# Nanobody variants against human nucleoredoxin-like protein 2

An arginine on a helix of human nucleoredoxin-like protein 2 (NXNL2) was the landmark of this site, the point where two loops of a designed nanobody converged.

Target sequence: MVDILGERHLVTCKGATVEAEAALQNKVVALYFAAARCAPSRDFTPLLCDFYTALVAEARRPAPFEVVFVSADGSSQEMLDFMRELHGAWLALPFHDPYRHELRKRYNVTAIPKLVIVKQNGEVITNKGRKQIRERGLACFQDWVEAADIFQNFSV

Starting nanobody: QLQLVESGGGLVQPGGSLRLSCEASGFTFHDNAMGWYRQAPGKQRELVAFITYGGRTNYADSVKGRFTISRDNAKNTVYLQMNSLRPEDTAIYYCAAGEYTYVTPSGSTEVTFDAWGKGTPVTVSS

Numbering is sequential along each chain and follows no antibody scheme. The arginine, target R134, met binder F27, D31 and N32 from CDR1 and E99 from CDR3. Further along, CDR3 covered target P40 and paired its backbone with target T110 and I112, while CDR2 reached target A39 and D43.

Nothing was measured in a lab: every structure and every effect came from computational prediction. Each variant was built on the best design so far, called the reference, and compared with it.

## T109W

Tryptophan at binder position 109, in CDR3, was predicted to impair binding severely and was dropped. The threonine had rested against target P40, but the mutant could not be placed reliably. The indole may have been too bulky, although no trustworthy contacts were available to confirm that.

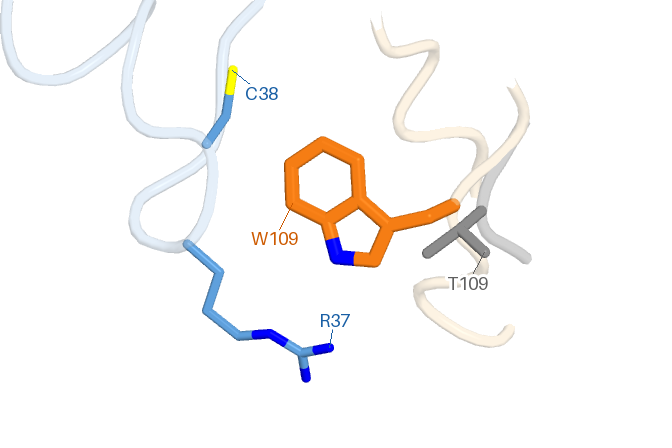
T109W near target R37 and C38, with the old binder overlaid on the new pose, the old side chain gray, the new one orange and target residues blue. Each close-up shows one of several predicted models, with close polar atoms joined by dashes; a bond that most other predictions lack is treated as absent in the text.

## T109Y

With tyrosine at the same position, the nanobody was predicted to bind more tightly, and this became the reference. Like threonine, Y109 lay against target P40; elsewhere, binder D31 stopped packing against target R130. Aromatic rings stack well on proline, so tyrosine plausibly offered a broader face than threonine without tryptophan's bulk.

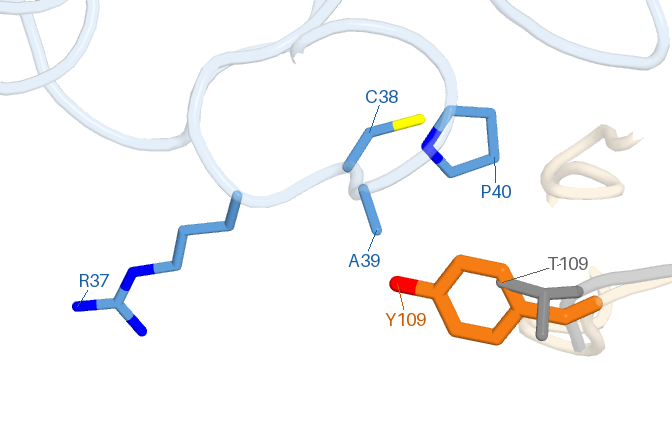
T109Y with target R37, C38, A39 and P40.

## T104N

The CDR3 mutation T104N was predicted to be tolerated, with no gain, so threonine stayed. Asparagine preserved the backbone pairing with target T110 but lost threonine's additional hydrogen bond there and its packing against target I112. Changes elsewhere, including a new salt bridge from binder R56 to target D43, may have compensated.

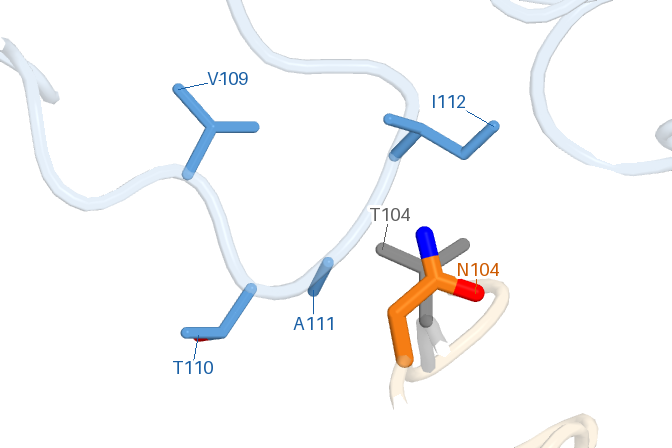
T104N beside target V109, T110, A111 and I112.

## E99Q

Replacing E99 of CDR3 with glutamine was predicted to be highly damaging, and the reference stood. The glutamate had leaned on target R130 and formed a salt bridge with R134; the variant had no dependable docked position. Since glutamine is nearly the same shape but neutral, the negative charge was probably what mattered beside these arginines.

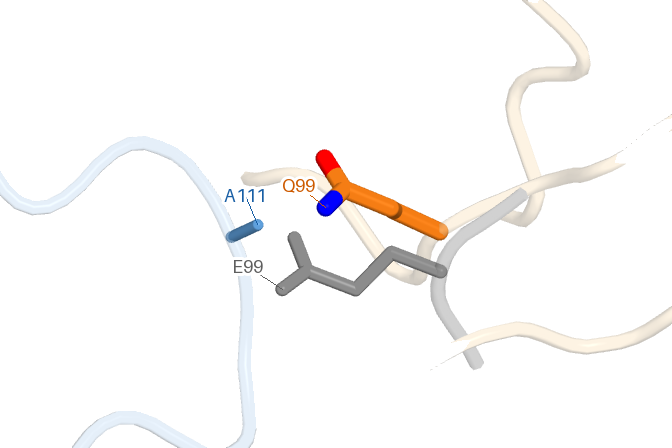
E99Q with target A111, the old binder superimposed on the new pose.

## T104M

Methionine at CDR3 position 104 was predicted to improve binding greatly and was carried forward. It retained the backbone pairing with target T110 and packed against R104, V109, T110 and I112 of the target, where threonine had packed only against I112. A long, flexible, nonpolar side chain apparently covered this patch better than the short, polar threonine or asparagine. CDR1 also gained contacts, including binder F29 against target D50 and F51.

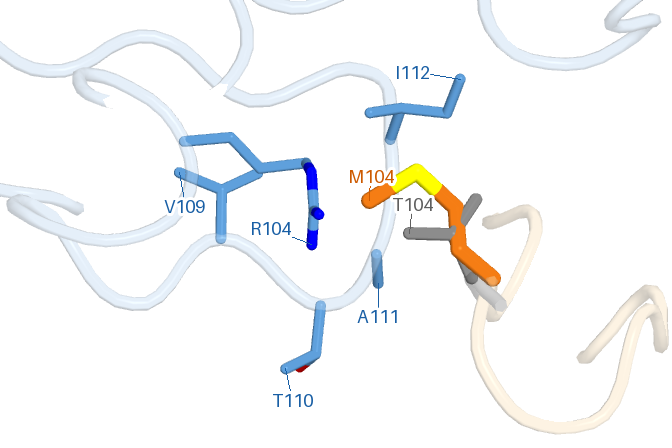
Binder T104M among target R104, V109, T110, A111 and I112.

## N32E

In CDR1, N32E left predicted binding about the same and was not kept. Asparagine had hydrogen-bonded to target R134, whereas glutamate only grazed it, and binder E99 lost a salt bridge to target R130. An extra acid near the arginines seemed to offer little without the geometry to pair with them.

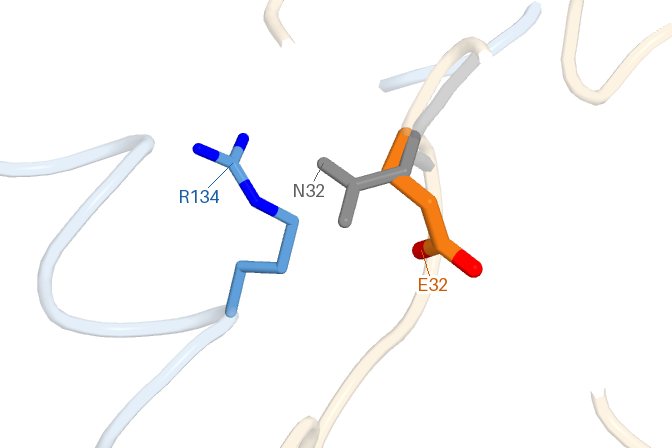
N32E next to target R134.

## A115Y

A115Y, at the end of CDR3, was predicted to be neutral, and alanine was retained. Alanine had made no consistent contact, while tyrosine lay against target E135 and hydrogen-bonded to it. That gain may have been offset in CDR1, where binder T28 withdrew from target G137 and binder F29 from target D50 and F51.

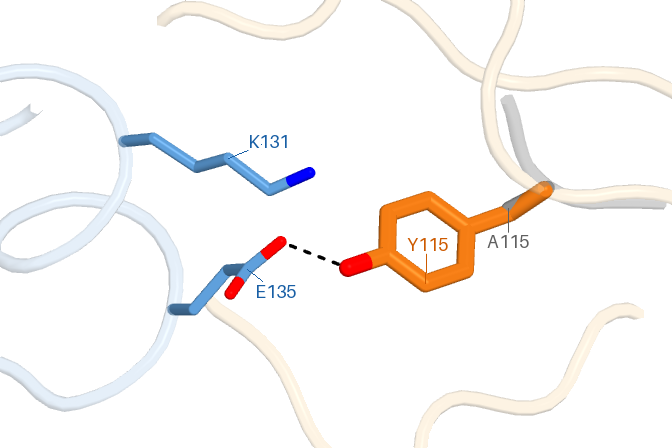
A115Y with target K131 and E135.

## D31Y

The variant carrying D31Y in CDR1 was predicted to bind more weakly and was set aside. Aspartate had formed a salt bridge with target R130 while touching D43, F44 and L47. Tyrosine instead lay against target L47, I133 and R134, and this packing apparently could not replace the charge pair.

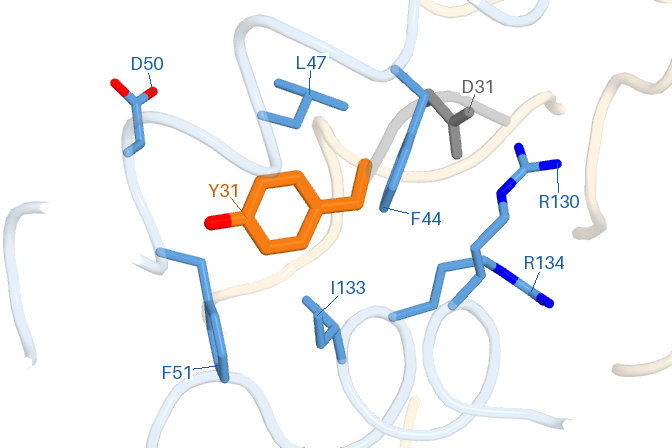
D31Y amid target F44, L47, R130, I133 and R134.

## N32W

Tryptophan at CDR1 position 32 was predicted to be slightly advantageous and joined the reference. It exchanged asparagine's hydrogen bond to target R134 for packing against R134 and E135. An indole can lie along such long side chains, which may explain why it helped where glutamate had not. Neighbouring contacts shifted too, so the source of this small gain was uncertain.

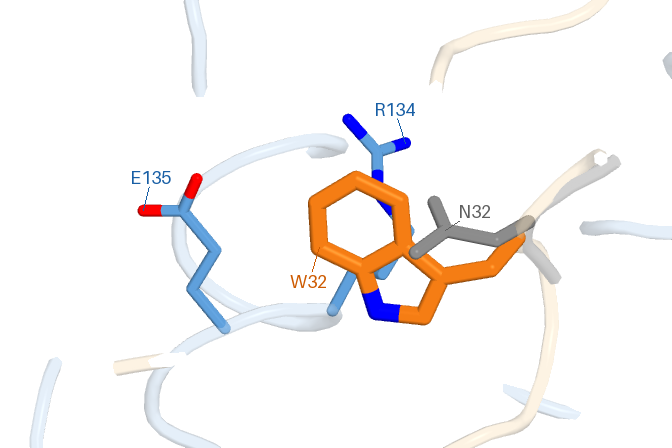
N32W beside target R134 and E135.

## D31Y and Y53M

Together, D31Y in CDR1 and Y53M in CDR2 were predicted to weaken binding sharply, and neither was adopted. Y31 touched target L47 and made a backbone hydrogen bond to R134, but aspartate's salt bridges to target R130 and R134 were gone. M53 settled against target D43, which the original tyrosine had only brushed, while binder G54 lost its hydrogen bond to D43. The missing charge fitted the earlier D31Y result, but the larger drop could not be assigned to methionine, since the reference had also changed.

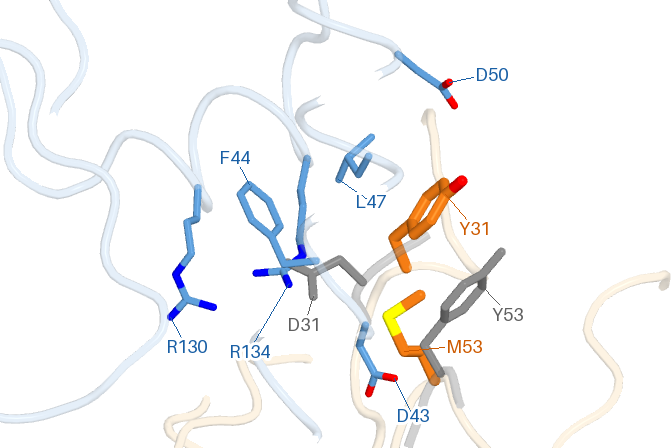
D31Y and Y53M with target D43, F44, L47, D50, R130 and R134.

## T28Q

The CDR1 mutation T28Q made no appreciable difference to predicted binding, so threonine remained. It had only skimmed target R134, and glutamine found no lasting partner. This side chain seemed to contribute little in that reference.

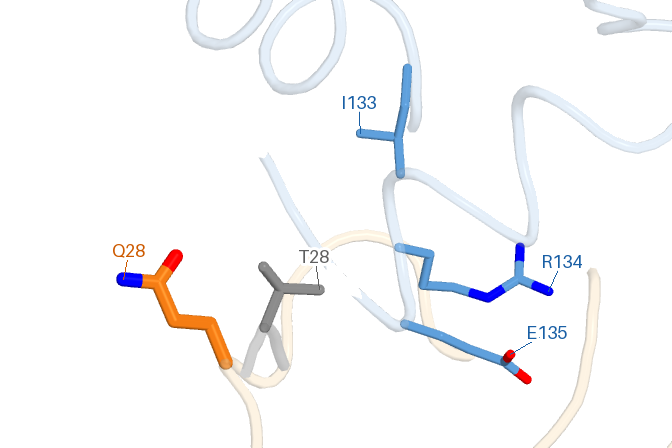
T28Q near target I133, R134 and E135.

## H30R and Y53W

Combining H30R in CDR1 with Y53W in CDR2 was predicted to improve binding, and both entered the reference. Arginine kept histidine's contact with target L47, adding a salt bridge to D50 and a hydrogen bond to the backbone of P46. Binder W53 packed against target D43, which tyrosine had scarcely reached. The added reach and charge of arginine and the wider ring of tryptophan were both plausible contributors, but neither mutation was tested alone.

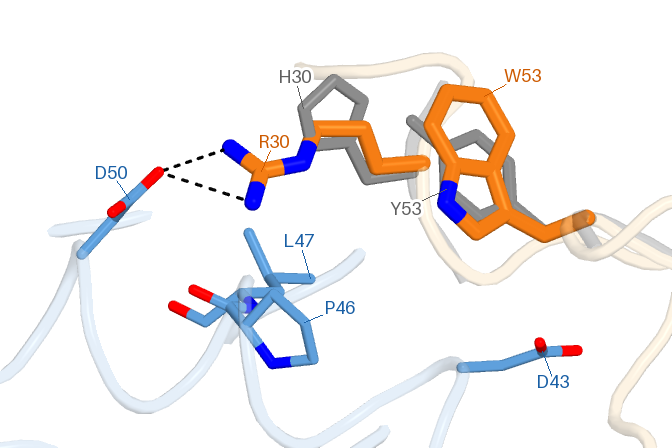
H30R and Y53W with target D43, P46, L47 and D50.

## P105S

Serine in place of P105 in CDR3 was predicted to be damaging, and proline stayed. The proline ring had rested on target T110, which serine hardly touched, and binder F27 lost its contacts with target E135, R136 and G137. Proline may have both supplied packing and stiffened the loop next to binder M104.

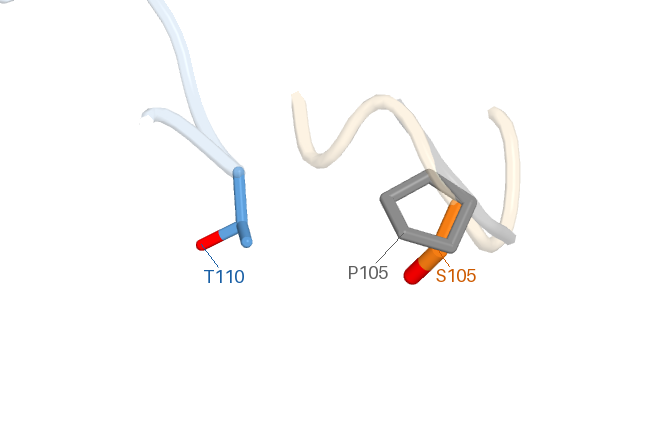
P105S beside target T110.

## Y109D

With Y109D in CDR3, the nanobody was predicted to bind more weakly, so tyrosine was retained. Aspartate made only glancing contact with target P40, and binder F27 again came away from the target. A short, charged side chain was presumably a poor substitute for a ring against proline.

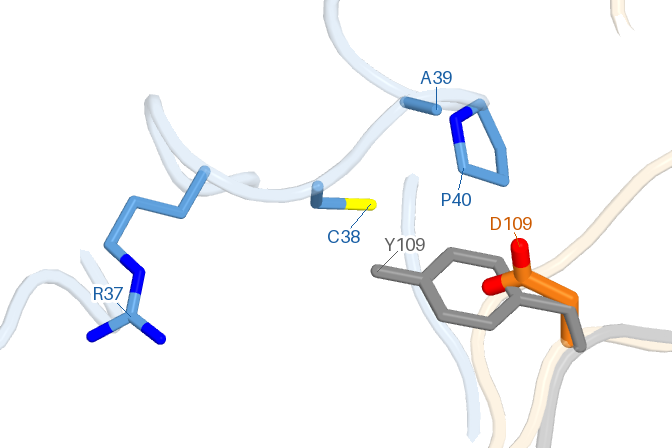
Y109D with target R37, C38, A39 and P40.

## D31E

Lengthening D31 of CDR1 to glutamate was predicted to be tolerated, without displacing the reference. Glutamate preserved the salt bridges to target R130 and R134 and the packing against F44 and R134. It also reached target L47, while binder F27 and T28 lost some contacts. Set against D31Y, this suggested that charge mattered more here than exact length.

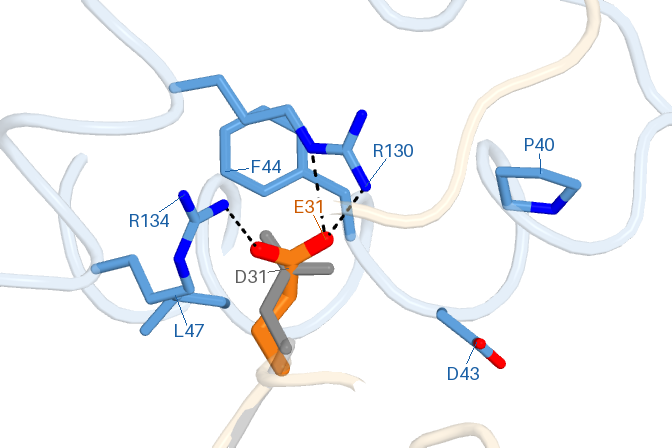
D31E among target F44, L47, R130 and R134.

## T109Y, T104M, N32W, H30R and Y53W together

The best design overall carried these five mutations and was predicted to bind much more tightly than the starting nanobody, with a confidently modelled interface.

Final nanobody: QLQLVESGGGLVQPGGSLRLSCEASGFTFRDWAMGWYRQAPGKQRELVAFITWGGRTNYADSVKGRFTISRDNAKNTVYLQMNSLRPEDTAIYYCAAGEYTYVMPSGSYEVTFDAWGKGTPVTVSS

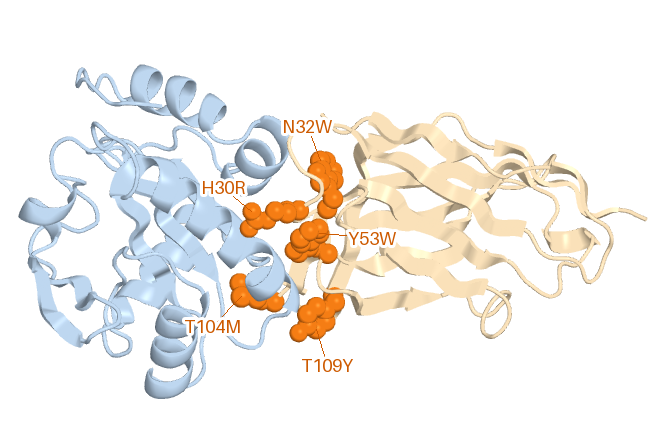
The whole final complex, with the target pale blue, the binder pale orange and the side chains that differ from the start as orange spheres.

Against this target, the predictions favored acids at binder positions 31 and 99, facing target R130 and R134, with either aspartate or glutamate serving at 31. In CDR3 they favored methionine at 104 and proline at 105 along the target loop from V109 to I112, backed by main-chain pairing, and tyrosine at binder 109 over target P40. Tryptophan at binder 32 added a little, and arginine at 30 with tryptophan at 53 helped as a pair along the target helix from D43 to D50.

The substitutions tried at binder 28 and 115 brought no predicted benefit. The changes the predictions argued against were removing the charge at 31 or 99, trading proline 105 for serine, and putting either bulky tryptophan or short, charged aspartate at 109.